Reading the interface of a minibinder against IF-1

The binder covered a patch of bacterial translation initiation factor IF-1 made up of strands, adjoining loops and helical segments, where arginines sat among aromatic and small polar side chains.

The target sequence: MNAEARRVTRATGQIVAPLPNALYRVALDDGHEIVAHVSADVRMQSIRLLPGARVRVDLSPYDLTRGRIVGLRSAQER

The starting design, a helical minibinder of 91 residues: GESVEELIFFLSGYYSPEEIKELLENLSEEERKRIIEAEDDFFLINTLLQALGKPPEERIEIIKKFASMSPEEIEKLREEAEKELERRRRQ

Co-folded model of the target and the binder:
């Protein structure tokens, strides 16, 4: 038995656009889009999430179209 | 204070301003802090309840209870809801 089966699925993607109510549309690297809110840690850092920004997200195992942005990822920055 | 702003920011992705106001009026400062500290569990539980088709007002009532629950009680609630979701998906 694996108690961790209920854990989030980790993914990466890019910000497509902001949405109302502090949400963001994110295009995942596997090609489909999700809607995500911003984690408390990212919000406290006052990071601007502009279109094209690469982000790490946690996806709910109960709804893979909803996620939580947990950080920036700078793949272009070596 | 700041925990209120954090909670509003987090909830705004899931609930209307009116629903957020109602929730905040019914939580103590300690309960608000517990939701923020358990953001991962809250995120998982909220999406689980949405998958079960619970309307916003019912989800809000469960969240009020969640705010006063221990980690062990939260885990039991989640397990029961997961069993129900699995049962529906098998049909």
């Amino acid at each position: 038995m694996n108690a961790e089966a209920r854990r989030v699925t980790r993914a990466t993607g890019q910000i497509v656009a902001p949405l109302p109510n502090a949400l963001y549309r994110v295009a995942l690297d596997d090609g489909h889009e999700i809607v995500a809110h911003v984690s408390a840690d990212v919000r406290m850092q006052s990071i601007r999430l502009l279109p094209g920004a690469r982000v790490r997200v946690d996806l709910s195992p109960y709804d893979l179209t909803r996620g939580r942005i947990v950080g920036l990822r700078s793949a272009q920055e070596r | 204070g700041e925990s209120v702003e954090e909670l509003i920011f987090f909830l705004s992705g899931y609930y209307s301003p009116e629903e957020i106001k109602e929730l905040l009026e019914n939580l103590s400062e300690e309960e608000r802090k517990r939701i923020i500290e358990a953001e991962d569990d809250f995120f998982l539980i909220n999406t689980l309840l949405q998958a079960l088709g619970k309307p916003p007002e019912e989800r809000i009532e469960i969240i009020k209870k969640f705010a006063s629950m221990s980690p062990e009680e939260i885990e039991k609630l989640r397990e029961e809801a997961e069993k129900e979701l699995e049962r529906r998906r098998r049909q």

Binder helix 1 lay near the target's H37 and R43, helix 3 ran across its R68, S60 and P61, and helix 5 reached its R6 and Y62. Nothing was tested at the bench, so all structures and binding effects here are computed. Each round mutated the parent sequence, meaning the best design up to that point. Mutations always refer to the binder.

Round 1 introduced Y14H/Q50E/A51R/L52I, and predicted affinity increased. On helix 3, Q50 had lacked a steady partner, whereas E50 formed a salt bridge with target R66. A51 had only grazed target Y62, while the longer R51 lay against target D63. These gains may have outweighed losses elsewhere: H14 gave up the tyrosine's hydrogen bond to target H37, and binder E6 lost its salt bridge to target R43. I52 stayed out of contact. All four mutations were carried forward.

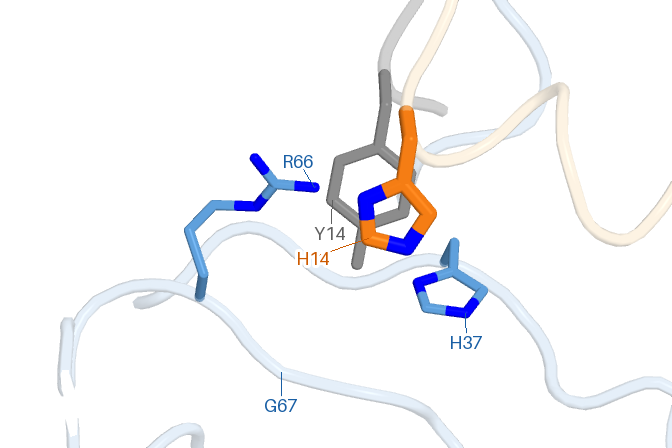
Y14H beside target H37, R66 and G67, with the old side chain gray, the new one orange and target residues blue. These views use one predicted model apiece and draw its polar contacts as dashes; the discussion ignores those that don't recur across predictions.

With F10T/E39R/R78H in round 2, predicted affinity increased sharply. Binder R78, on helix 5, had placed a positive charge close to target R6. H78 still packed against R6 and Y62 and hydrogen bonded to Y62, plausibly with less repulsion. On helix 3, E39 had bonded to target R68 and the backbone of A40, whereas R39 paired with target D41. Position 10 went from brushing target H37 to brushing A40. No single mutation could be credited, and the trio entered the parent sequence.

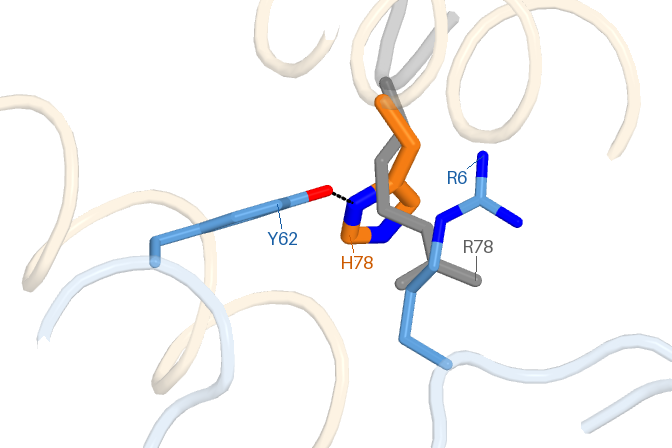
R78H with target R6 and Y62.

Round 3 tried H14D/E79K, which brought a large decrease in predicted affinity. Binder H14, in the loop after helix 1, had rested against target H37, and a short, charged aspartate may have been a poor substitute for its ring. E79 had no regular target contact. The variant could not be placed reliably, so its new contacts were unknown.

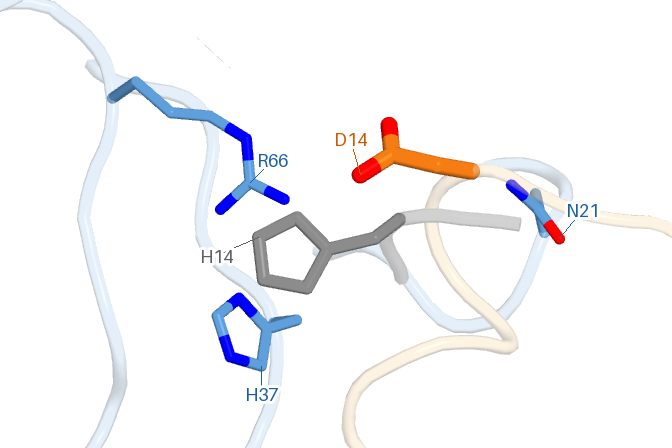
H14D overlaid on the parent's pose, near target N21, H37 and R66.

Predicted affinity fell steeply in round 4 with L44R/E82L. Binder L44 had nestled among target R6, S60, P61 and Y62, and binder E82 had formed a salt bridge with R6. No dependable complex emerged, but the chemistry suggested a double penalty: a positive charge arrived near R6 just as a balancing acid was removed.

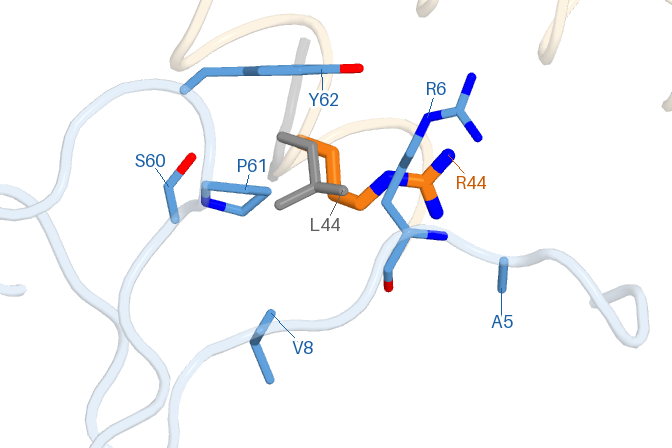
L44R overlaid on the parent's pose, among target R6, S60, P61 and Y62.

Round 5 combined T10W/H14E/E75R/H78D, and the decrease in predicted affinity was large. E75R reversed the charge of another salt bridge partner of target R6. The histidines at 14 and 78, which had lain against target H37 and Y62 respectively, both became acids, and a bulky tryptophan replaced a threonine that had only skimmed target A40. With the binding mode uncertain, any of these could have been responsible.

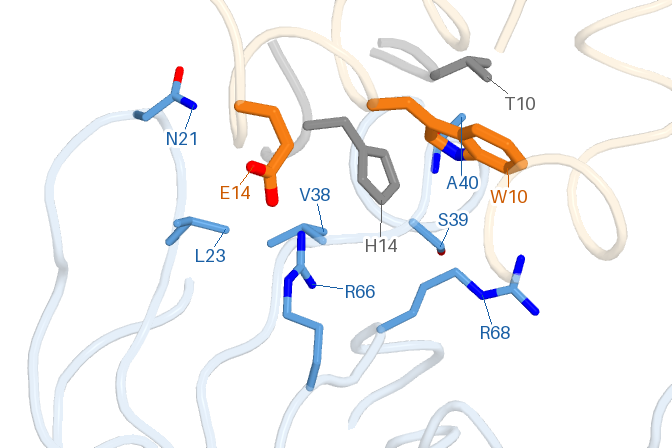
H14E and T10W overlaid on the parent's pose, near target N21, L23, A40 and R66.

After E50F/E73D in round 6, predicted affinity decreased greatly. Binder E73 had made no lasting contact with the target, so the likelier cause was E50F: phenylalanine could not replace the salt bridge to target R66. That remained an inference, since the variant had no trustworthy placement.

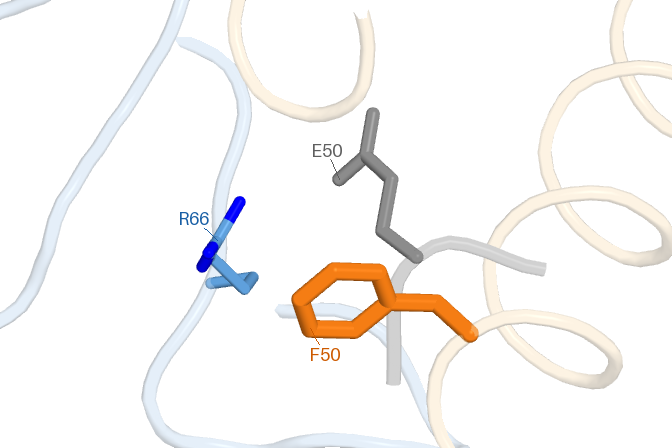
E50F next to target R66.

Y15T/I45T, in round 7, also lowered predicted affinity by a wide margin and left the complex poorly defined. The contacts did not explain this, as binder Y15 had no consistent partner and binder I45 scarcely reached target Y62. Perhaps the two larger side chains had supported the binder's own fold.

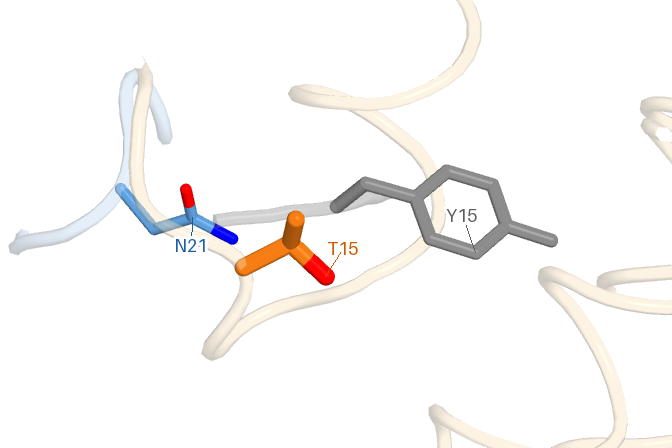
Y15T overlaid on the parent's pose, near target N21.

In round 8, L44F/L48P produced a steep drop in predicted affinity. Both leucines had sat on helix 3 against target Y62, with L44 also touching S60 and P61. Phenylalanine may have fitted that spot badly, and proline, which lacks a backbone amide hydrogen, may have distorted the helix. No credible arrangement was found to tell these apart.

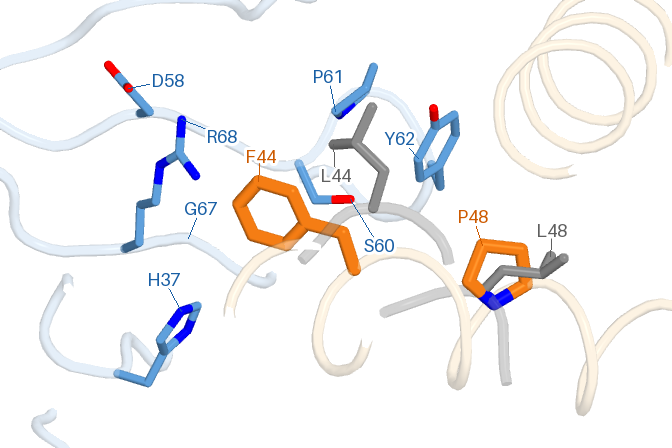
L44F and L48P beside target S60, P61 and Y62.

Round 9 made S12M/D40L/L48A/L85M, and predicted affinity decreased. Binder D40 had formed a salt bridge with target R68, whereas L40 only grazed V8, D58 and R68. Binder L44 also lost contact with target P61. M12 packed against target A22 and R43, which the serine had hardly reached, and A48 and M85 both kept contact with target Y62. The lost charge pair was the most plausible cost.

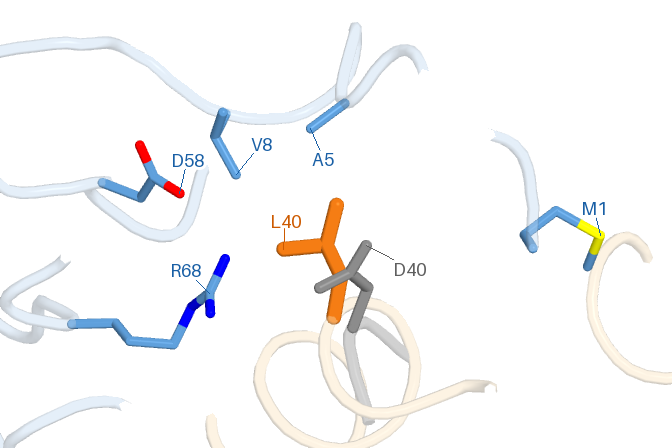
D40L with target V8, D58 and R68.

Round 10 restored two starting residues with H14Y/H78R, and predicted affinity decreased heavily. The histidines had packed against target H37 and against R6 and Y62, respectively. Arginine at 78 presumably brought back the repulsion with R6, although the complex was too uncertain to show it. The starting design had accommodated both residues, so their effect seemed to depend on the surrounding sequence.

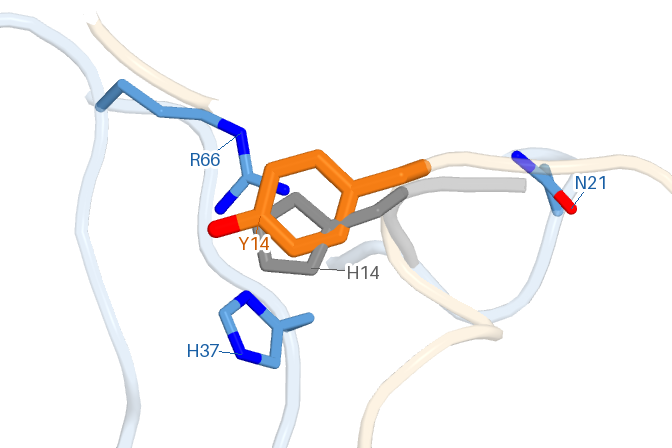
H14Y overlaid on the parent's pose, near target N21, H37 and R66.

For Y15V/F43L/E50Q in round 11, the result was far lower predicted affinity and no reliable binding mode. Binder F43, on helix 3, had spread its ring across target H37, S60, G67 and R68, a surface that leucine would probably cover less fully. E50Q removed the charge that had paired with target R66, and Y15V shrank a loop residue with no stable target contact.

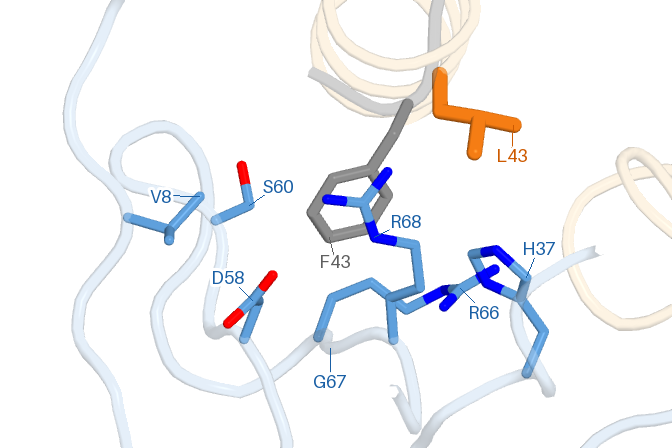
F43L overlaid on the parent's pose, among target H37, S60, G67 and R68.

Round 12 tested G1S/L48A, and predicted affinity increased. Position 1 stayed clear of the target, while A48 packed against target Y62 as the leucine had. Binder E82 gained a hydrogen bond to Y62, though binder R51 and A81 lost their contacts with it. The smaller side chain may have let the tyrosine settle differently, but G1S could not be ruled out. This also suggested that the other mutations had caused the decrease in round 9, where L48A first appeared. Both mutations joined the parent sequence.

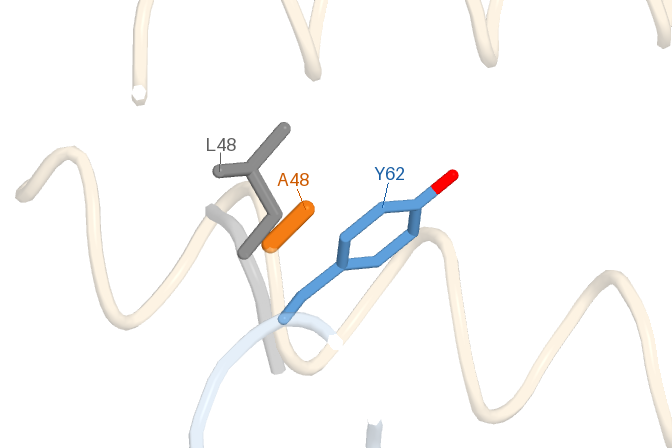
L48A against target Y62.

A large decrease in predicted affinity followed E6L/N26H/N46M in round 13. Binder E6 had sat near the like charge of target D41, so removing it might have been expected to help, and neither asparagine had held a target contact. The old contacts offered no explanation, and the new ones could not be established.

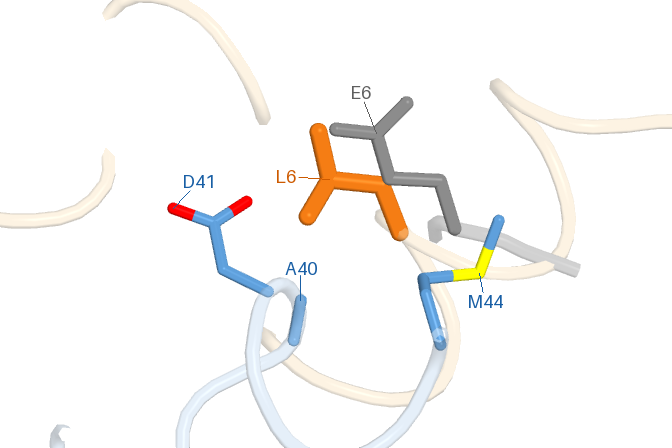
E6L overlaid on the parent's pose, near target A40, D41 and M44.

Round 14 brought G13Q/T47L/A48W, and predicted affinity dropped sharply. Binder G13 had made a backbone hydrogen bond to target R66, in a loop that may have needed glycine's flexibility. Binder T47 had hydrogen bonded to target S60, which a leucine side chain cannot do, and tryptophan added considerable bulk at 48, next to target Y62. Crowding was a reasonable guess, but the variant never settled into a convincing position.

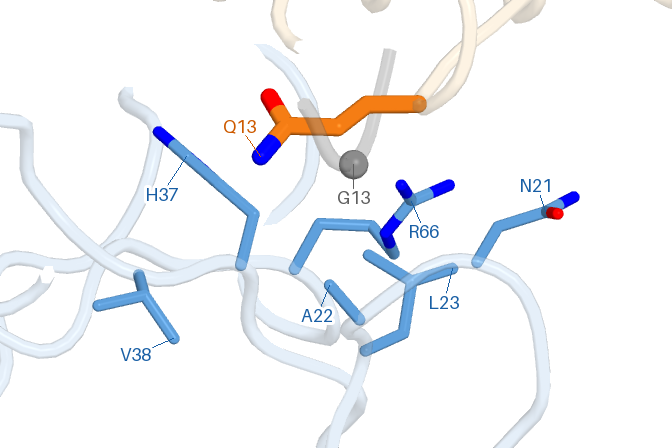
G13Q among target N21, A22, H37 and R66.

F43M/T47R/R51Q decreased predicted affinity substantially in round 15, again without a well-defined complex. Methionine replaced the ring that had lain on target H37 and G67. Arginine at 47 exchanged a compact partner for target S60 for a long, positive chain near target R66, and R51Q removed the charge beside target D63. Each could have contributed.

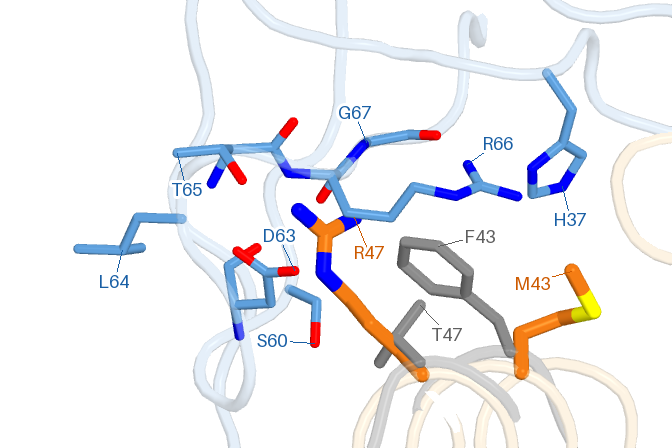
F43M and T47R overlaid on the parent's pose, near target H37, S60, R66 and G67.

With D40Q/F43L/E75D in round 16, predicted affinity was again much lower, and the binder's placement was unresolved. D40Q neutralized the partner of target R68, and E75D shortened an acid that had reached target R6. Every variant lacking binder F43 had now fared badly, which suggested that its ring mattered, although it was never mutated alone.

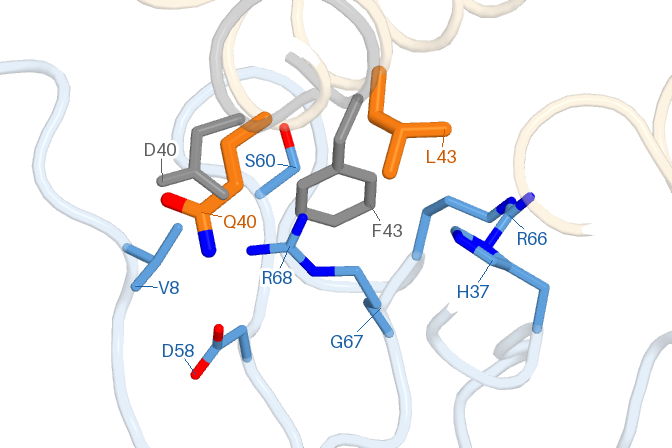
F43L and D40Q overlaid on the parent's pose, near target V8, H37, D58 and R68.

The best design overall came from round 12 and carried G1S/F10T/Y14H/E39R/L48A/Q50E/A51R/L52I/R78H. Its predicted affinity was far above that of the start, and its interface was modelled with confidence.

Its sequence: SESVEELIFTLSGHYSPEEIKELLENLSEEERKRIIEARDDFFLINTALERIGKPPEERIEIIKKFASMSPEEIEKLHEEAEKELERRRRQ

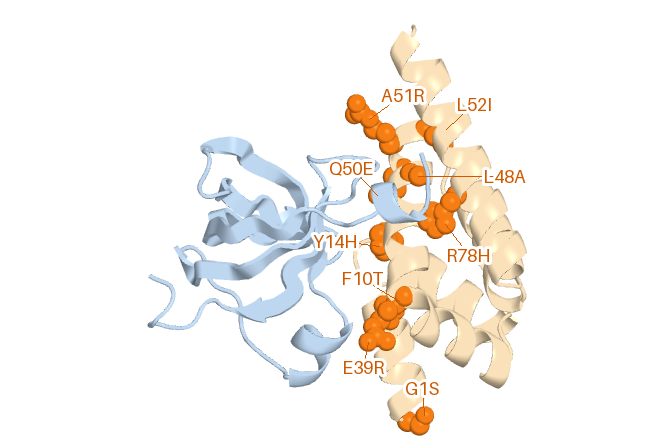
The final complex, with the target pale blue, the binder pale orange and the side chains that differ from the start as orange spheres.

Since mutations always came in groups, the lessons for individual positions are inferences. The predictions favored a binder that met the target's arginines with acids: D40 for target R68, E50 for target R66, and E75 and E82 for target R6. Binder R39 and R51 supplied the opposite charge near target D41 and D63.

Between those charges, the favored helix 3 offered an aromatic F43 across target H37 and G67, an aliphatic L44 against P61 and Y62, a small hydroxyl-bearing T47 for S60, and a compact A48 beside Y62. Binder H78 and L85 also lay against that tyrosine. At the other edge, binder F9 covered target A40, R43 and M44, while G13 bonded to target R66 through its backbone and H14 rested on target H37.

The predictions argued against removing the paired acids, adding positive charge near target R6 or R66, replacing binder F43, and putting bulky residues at binder positions 13, 44, 47 or 48, or proline at 48. Even residues with little target contact, such as binder Y15 and I45, were not safe to treat as free to change.